Designing a minibinder against endoribonuclease YbeY

A lone glycine, the one residue of the site without a side chain, lay in a strand of the target, endoribonuclease YbeY from a candidate division KSB1 bacterium. Around it stretched a surface of hydrophobic and charged strand residues, bordered by a helix. All structures and outcomes described here were computed by a model, and none was measured.

Target sequence: MAGLLEKIWQAHGANAAEVEVQFVAEAMICSLHEQFLQDPSPTDIITFDLGVTPDHRRLALLCICPAVAARHARRFHTTLRREIHRLIVHGILHLLGYDDHDPGRRRRMRYRERAILKQLAV

Starting binder, 74 residues: RVEEIVESLREKGVDLDDLFERAPEMTLEEFQTAFAEILEENPEVYEEFLRENSEAEIRRFFIKLWIQLPELQQ

Modelled complex:
Amino acid sequence: MAGLLEKIWQAHGANAAEVEVQFVAEAMICSLHEQFLQDPSPTDIITFDLGVTPDHRRLALLCICPAVAARHARRFHTTLRREIHRLIVHGILHLLGYDDHDPGRRRRMRYRERAILKQLAV
Amino acid sequence: RVEEIVESLREKGVDLDDLFERAPEMTLEEFQTAFAEILEENPEVYEEFLRENSEAEIRRFFIKLWIQLPELQQ
Repeated sequence: MAGLLEKIWQAHGANAAEVEVQFVAEAMICSLHEQFLQDPSPTDIITFDLGVTPDHRRLALLCICPAVAARHARRFHTTLRREIHRLIVHGILHLLGYDDHDPGRRRRMRYRERAILKQLAV
Repeated sequence: RVEEIVESLREKGVDLDDLFERAPEMTLEEFQTAFAEILEENPEVYEEFLRENSEAEIRRFFIKLWIQLPELQQ
């Protein structure tokens, strides 16, 4: 996991950032989803942008639910490993200012996701 | 790390045991509020905690502690 994050940061020139991944059970991801986003439904990832430290490091926490990710991997005919890598890249792109609120922004974000995943051989 | 911060607070006299036993019946907001109240009862420790940890690090600490509570308590 640390090696993947380092490759993503190197490839995209990210500022000094500390991104941590935490895997959680489905019950916990639903609890976090409800408490922070007011939606109790299962989700595969929640991205917490925690702010900047005095030494100018950006902190983030990616909470990933492997159970939900596994269901998505089966639906999309891919592996759990590849789906988790995709979720991490997706979360990092949100932290870098990408979003998917409209079709144009969504296309740019998906393009960058595919480029990063291709570079990481996943 | 969450464990290191929790251990440091306990070494400084902060008693978190009752809070952790009650946590499964709390919301995250209630947990954060109760934790803050306990720290405020130890104002020198609370001031040091705020000096040693940025706001971003404190946010990370509470989320990670919340996630880990089921494993820390039964």

The binder made most of its contacts through its fifth helix, which ran from that glycine, the target's Gly51, past Glu18 and Glu20 to Met28. Each mutant was made from the best design so far and compared with it.

1. A56Q replaced the binder's Ala56, which rested on the target's Leu50, Gly51 and Leu59 near the start of helix 5. With it introduced, binding was predicted to stay about the same. Glutamine also reached the target's Val52 and Thr53 and hydrogen-bonded to the Val52 backbone. The cost of ordering a flexible polar side chain may have offset these additions, and alanine stayed.

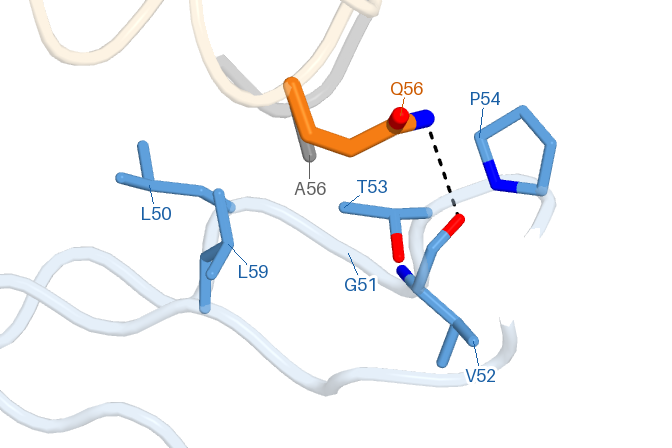
A56Q is shown with the old side chain in gray, the new one in orange, and target residues including Gly51 and Val52 in blue. Only one of the repeated predictions is pictured each time, with dashes for its possible hydrogen bonds; the discussion ignores those that don't recur across predictions.

2. A56R put arginine in place of the same alanine, beside the target's Gly51. The predicted outcome was a large loss of affinity. No reliable bound arrangement emerged, perhaps because a long, charged side chain was hard to accommodate between the target's leucines.

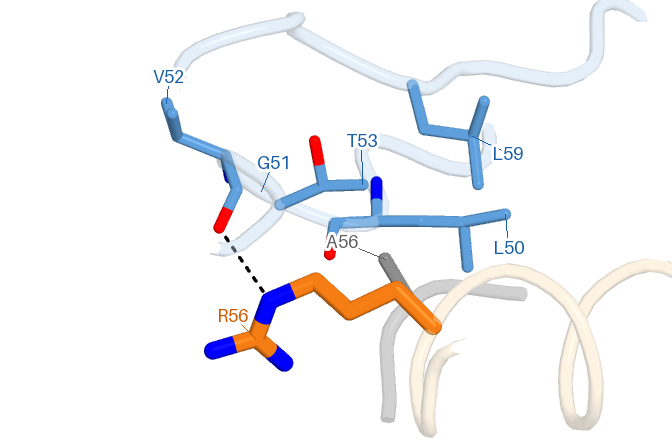
A56R is shown with the target's Leu50, Gly51 and Leu59.

3. A56F, K64N and Q68K changed that alanine and two more helix 5 residues: Lys64, salt-bridged to the target's Glu20, and Gln68, which grazed the target's Gln22. Given these mutations, the mutant was expected to bind far less well than the starting design. It could not be placed with confidence. Crowding at position 56 and removal of the salt bridge were both plausible causes.

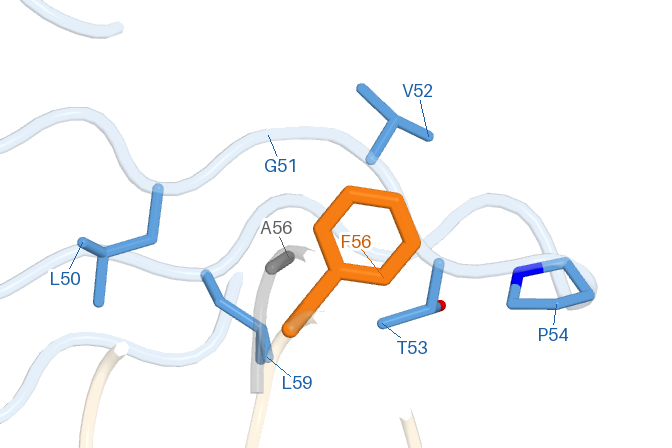
A56F is shown with the target's Leu50 through Pro54 and Leu59.

4. R59Q, K64R and I67H altered the binder's Arg59, hydrogen-bonded to the target's Leu50 backbone; Lys64, paired with the target's Glu20; and Ile67, nestled among the target's Gln22, Val24, Met28 and Leu32. With these introduced, binding was predicted to weaken greatly. The modelled complex was uncertain. Polar histidine may have suited that largely hydrophobic patch poorly, but its effect was not isolated.

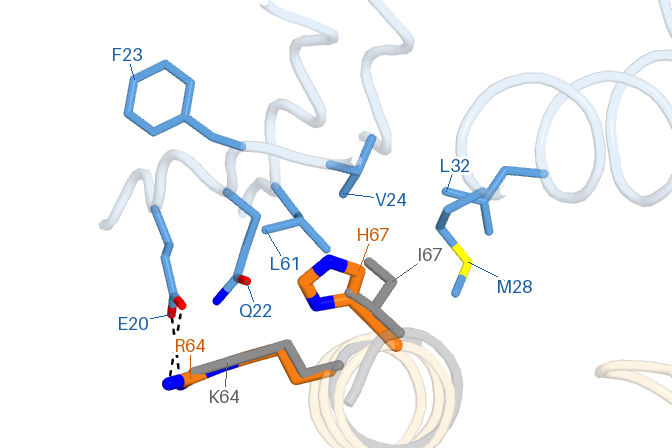
I67H and K64R are shown with the target's Glu20, Val24, Met28 and Leu32.

5. S54W enlarged the binder's Ser54, a loop residue lying against the target's Thr53 and Pro54. The prediction was a loss of affinity. Tryptophan found no new partners, while the binder's Ile63 lost contact with the target's Phe36, suggesting that the bulky ring had shifted the helix.

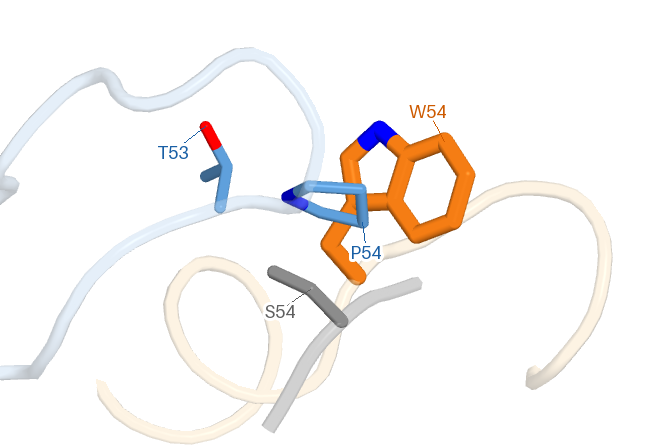
S54W is shown with the target's Thr53 and Pro54.

6. R60F replaced the binder's Arg60 in helix 5, which formed a salt bridge with the target's Glu18 and leaned on its Leu50. This mutant was expected to fall short of the starting design in binding. Phenylalanine touched the target's Glu20, Leu50 and Leu61, but the salt bridge disappeared, and the binder's Ala56 and Ile63 parted from the target's Leu50 and Phe36, respectively. A rigid ring probably fitted less well than a flexible chain.

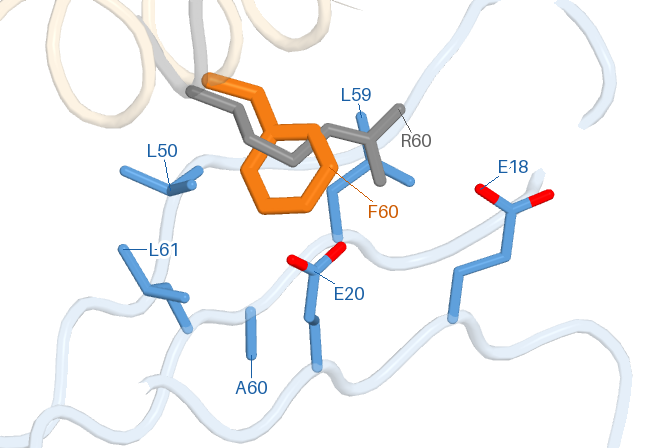
R60F is shown with the target's Glu18, Glu20, Leu50 and Leu61.

7. W66Y exchanged the binder's Trp66 in helix 5, which only brushed the target's Met28, Ser31, Leu32 and Gln35. With it introduced, binding was predicted to improve. Tyrosine lay against the target's Leu32 and hydrogen-bonded to its Gln35, so the smaller ring and its hydroxyl apparently suited this partly polar helix face. The binder's Thr27 also met the target's Gln35, and Gln68 hydrogen-bonded to the target's Gln22, although Ile63 left the target's Phe36. W66Y was carried forward.

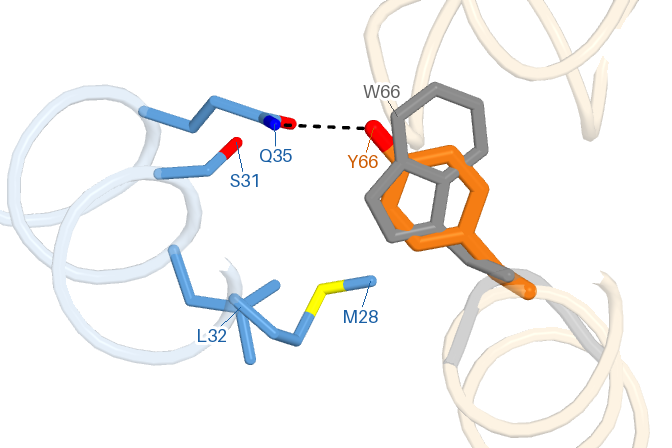
W66Y is shown with the target's Met28, Ser31, Leu32 and Gln35.

8. I5T, A56P and P70V changed the binder's alanine beside the target's Gly51, along with Ile5 in helix 1 and Pro70 in helix 5, neither of which had a steady target contact. The predicted outcome was a gain of affinity. Pro56 added contacts with the target's Val52 and Thr53, Val70 reached the target's Met28, and Thr5 remained unengaged. The binder's Glu71 gained the target's Met28 and a hydrogen bond to its Ala25 backbone, and Arg60 gained the target's Leu59. Meanwhile, Tyr66 left the target's Leu32, and Ile67 and Gln68 left its Gln22. Proline generally suits the start of a helix better than later turns, which may have helped, though this mutant could not apportion credit. All three mutations were kept.

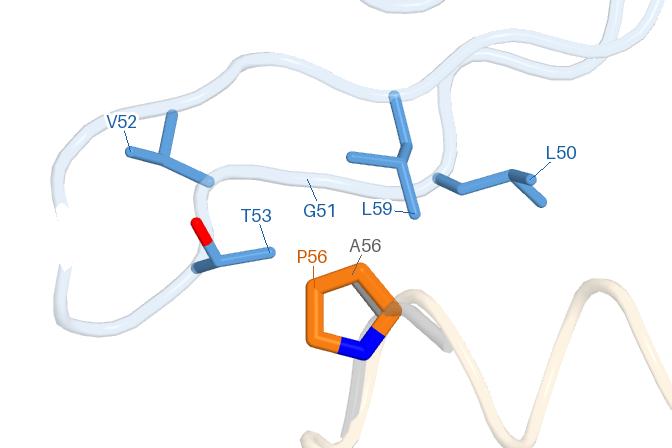
A56P is shown with the target's Leu50 through Thr53 and Leu59.

9. Q32I, F49L and L69A changed residues in binder helices 3, 4 and 5, none in steady contact with the target. The mutant was expected to fall far short of the best design so far in binding. The new side chains also lacked steady contacts, but the binder's Thr27 and Leu28 gave up the target's Gln35 and Phe36 to the binder's Tyr46 and Leu50. Altered internal packing may have rearranged the helices.

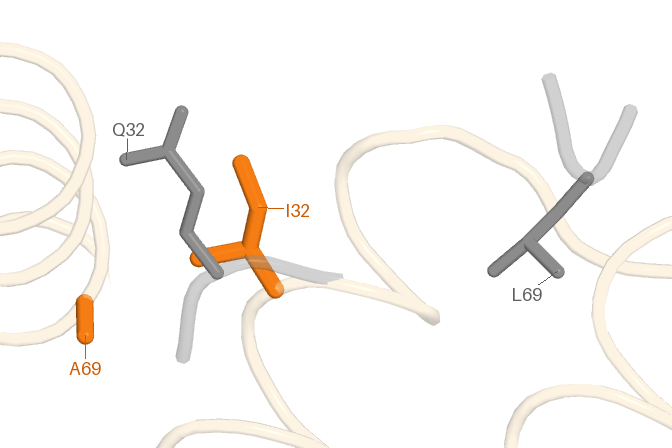
Q32I and L69A are shown with the old binder laid onto the new pose and no target residue close enough to draw.

10. P56Q, R59K and R60A replaced the binder's proline beside the target's Gly51, the arginine bonded to the target's Leu50 backbone, and the arginine now bridging the target's Glu18 and Glu20. With these introduced, binding was predicted to weaken. Gln56 hydrogen-bonded to the target's Val52 backbone, but Lys59 and Ala60 merely skimmed its Leu50. Losing both arginines' interactions probably outweighed the new bond.

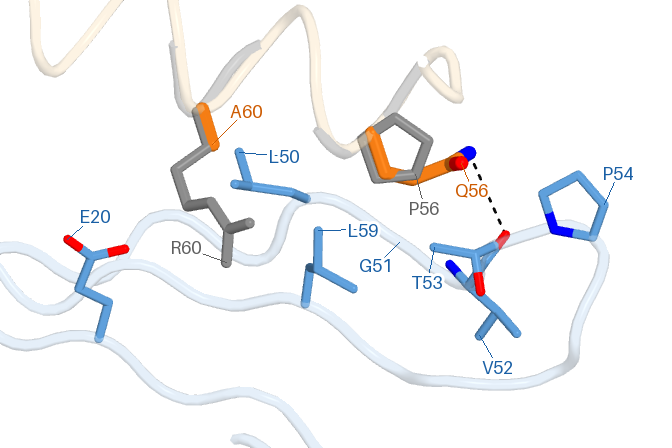
P56Q and R60A are shown with the target's Glu20, Leu50, Val52 and Leu59.

11. E57R, R60K and I67M changed the binder's Glu57, paired with the target's Arg57 and touching its Leu59; Arg60, at the target's two glutamates; and Ile67, on the target's Val24 and Met28. The computed outcome was a large loss of affinity. The new arginine paired with the target's Glu18, Lys60 bridged only to its Glu20, and Met67 additionally reached its Cys63. Charge reversal near the target's Arg57 was a plausible cause, though not tested alone.

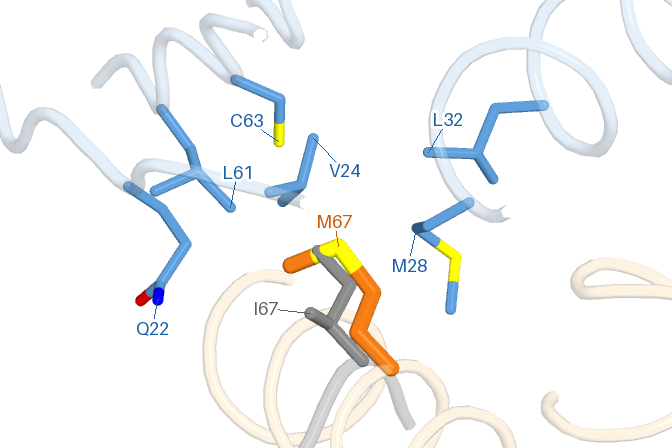
I67M is shown with the target's Val24, Met28 and Cys63.

12. R60K alone replaced the binder arginine that bridged the target's Glu18 and Glu20 and lay across its Leu50 and Leu59. The mutant was expected to roughly equal the best design so far in binding. Lysine kept both salt bridges and the Leu50 contact, although neither it nor the binder's Glu57 retained the target's Leu59. R60K by itself therefore seemed unable to explain the previous result. Arginine stayed.

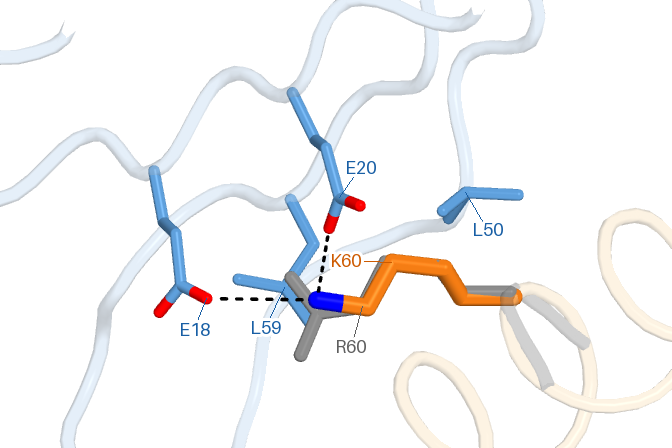
R60K is shown with the target's Glu18, Glu20, Leu50 and Leu59.

13. R59K, K64N and I67T changed the binder residues that held, respectively, the target's Leu50 backbone, its Glu20, and its Val24 and Met28. A loss of affinity was predicted. Lys59 lost the backbone bond, Asn64 traded the salt bridge for a hydrogen bond, and Thr67 bonded to the target's Gln22, keeping Met28 but leaving Val24. The binder's Arg60 also lost the target's Leu59. The new polar contacts apparently did not make up the difference.

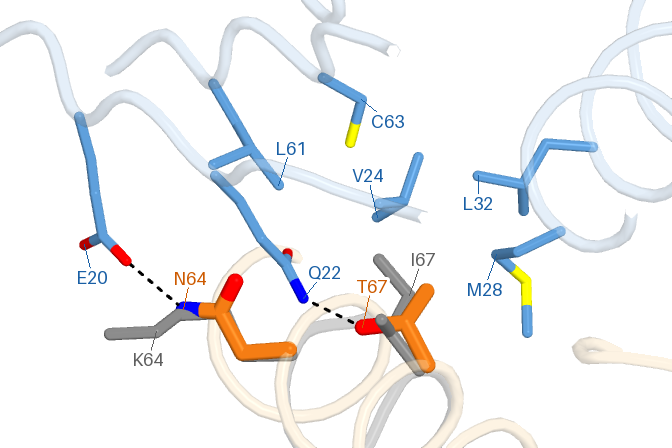
I67T and K64N are shown with the target's Glu20, Gln22, Val24 and Met28.

14. R1S, R60M and Q73M replaced the binder's terminal Arg1, which grazed the target's Glu20; Arg60, salt-bridged to both target glutamates; and Gln73, which had no steady contact. With these introduced, binding was predicted to change little. Ser1 and Met73 had no lasting partners, while Met60 lay against the target's Glu20, Leu50, Leu59 and Leu61. Flexible hydrophobic packing may have compensated for the lost salt bridges. The mutations were not kept.

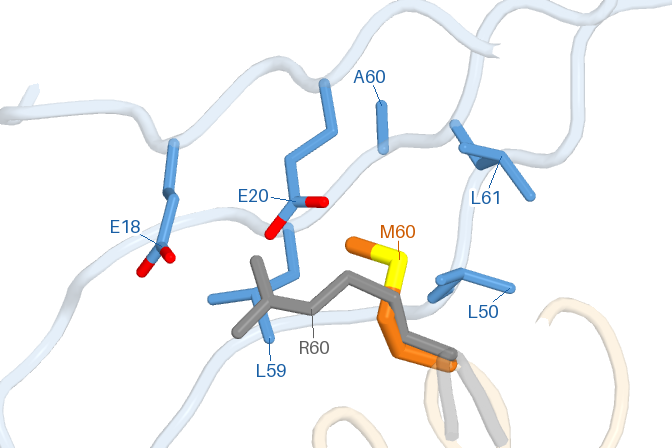
R60M is shown with the target's Glu20, Leu50, Leu59 and Leu61.

15. Y66M removed the binder tyrosine that hydrogen-bonded to the target's Gln35. The predicted outcome was a large drop in affinity. Methionine scarcely reached the target's Met28, and the binder's Arg60 lost the target's Leu59. Together with W66Y, this suggested that the position needed a hydroxyl held toward Gln35 by a rigid ring.

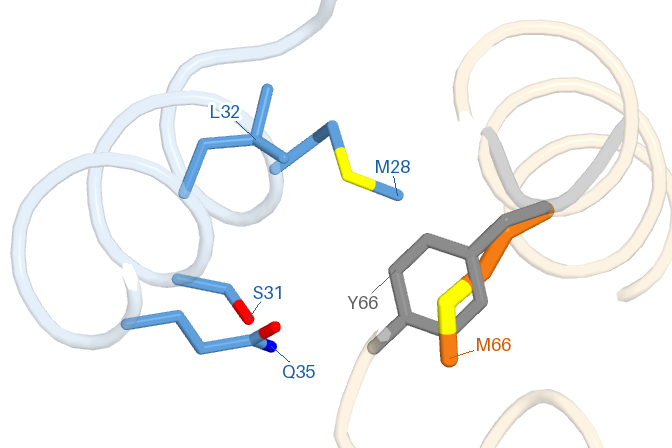
Y66M is shown with the target's Met28, Ser31, Leu32 and Gln35.

16. L28Q, E57Y and R59L changed the binder's Leu28 in helix 3, which touched the target's Phe36 and bonded through its own backbone to the target's Gln35, plus the partners of the target's Arg57 and Leu50. Given these mutations, binding was expected to fall far below that of the best design so far. Gln28 still touched Phe36, and Tyr57 hydrogen-bonded to the target's Glu18 beside its Thr53 and Leu59, but the Arg57 salt bridge and Leu50 backbone bond vanished. Binder positions 27, 28 and 66 all released the target's Gln35, with Tyr66 turning to its Ser31 and Leu32, and Glu71 lost its bond to the target's Ala25. The combined loss of polar anchors probably mattered.

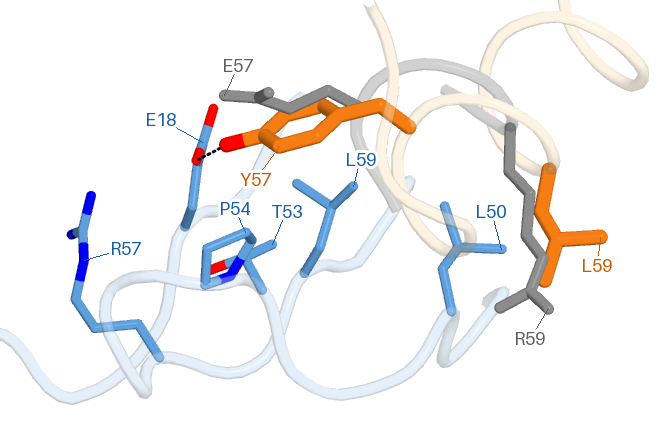
E57Y and R59L are shown with the target's Glu18, Leu50, Arg57 and Leu59.

17. V70A shortened the binder's Val70, which sat against the target's Met28. With it introduced, binding was predicted to weaken. Alanine hardly reached the methionine. Since alanine favors helices, valine's advantage probably came from its hydrophobic contact.

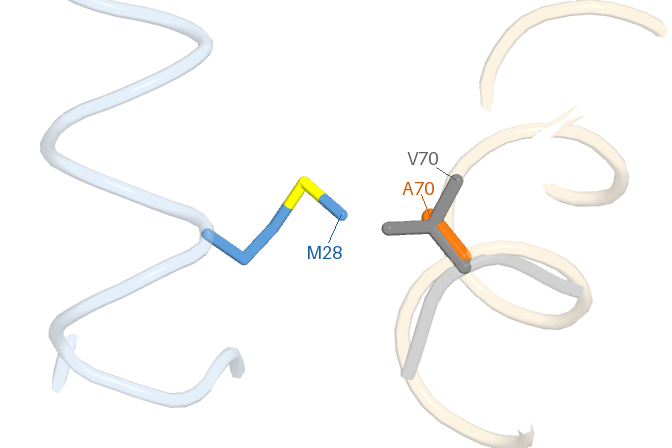
V70A is shown with the target's Met28.

18. K12Q neutralized the binder's Lys12 in helix 1, which had no steady target contact. The predicted outcome was essentially no change in affinity. Glutamine had no such contact either, consistent with a position outside the interface, and it was not kept.

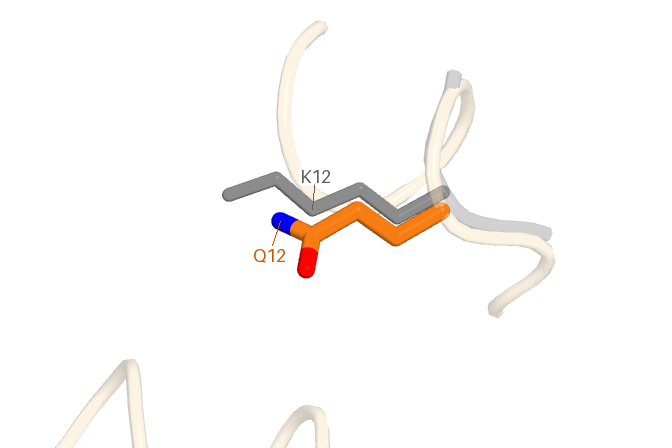
K12Q is shown with no target residue near enough to draw.

19. L28K, R60E and K64Y replaced the binder's leucine on the target's Phe36 and its two basic residues facing the target's Glu18 and Glu20. The mutant was expected to bind far more weakly than the best design so far. No dependable complex was obtained. Repulsion between the new glutamate and the target's acidic pair was a likely contributor, though the mutations were not separated.

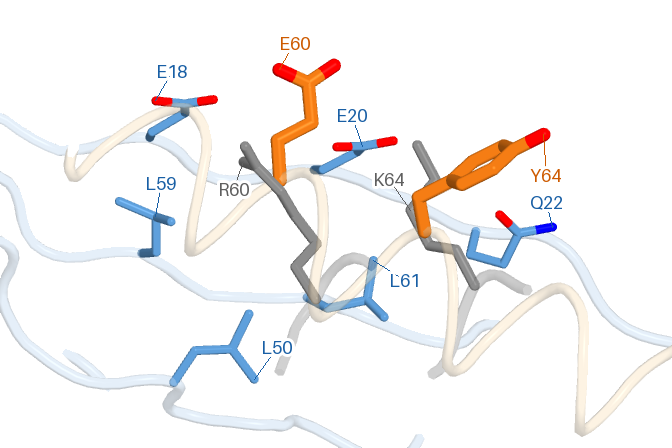
R60E and K64Y are shown with the target's Glu18, Glu20 and Gln22, with the mutant laid onto the earlier design's pose.

The best design overall was mutant 8, carrying I5T, A56P, W66Y and P70V. It was predicted to bind far better than the starting design, and its interface was modelled with confidence.

Final binder: RVEETVESLREKGVDLDDLFERAPEMTLEEFQTAFAEILEENPEVYEEFLRENSEPEIRRFFIKLYIQLVELQQ

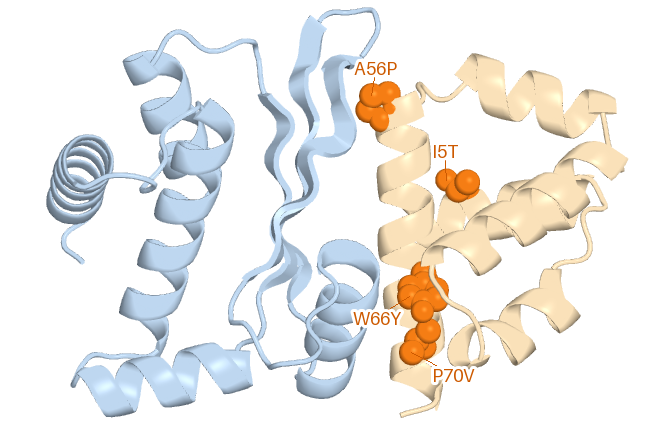
The final complex is shown with the target in pale blue, the binder in pale orange, and side chains that differ from the start as orange spheres.

The predictions favored an interface carried by binder helix 5, with compact nonpolar residues at both ends: Pro56 beside the target's Gly51, and Ile67 and Val70 on its Met28. Between them, Ile63, which was never varied, rested on the target's Phe48 and Leu61. Single mutations most clearly supported Val70 and Tyr66, whose hydrogen bond joined the binder's Thr27 and Leu28 in holding the target's Gln35.

Combined mutations gave less direct support to Glu57 opposite the target's Arg57, Arg59 at its Leu50 backbone, and Lys64 opposite its Glu20. Binder position 60 accepted a long, flexible side chain, whether arginine, lysine or, alongside other changes, methionine. The predictions disfavored bulky rings at binder positions 54 and 60, arginine at 56, and combinations that reversed interface charges or altered residues likely to support the binder's fold.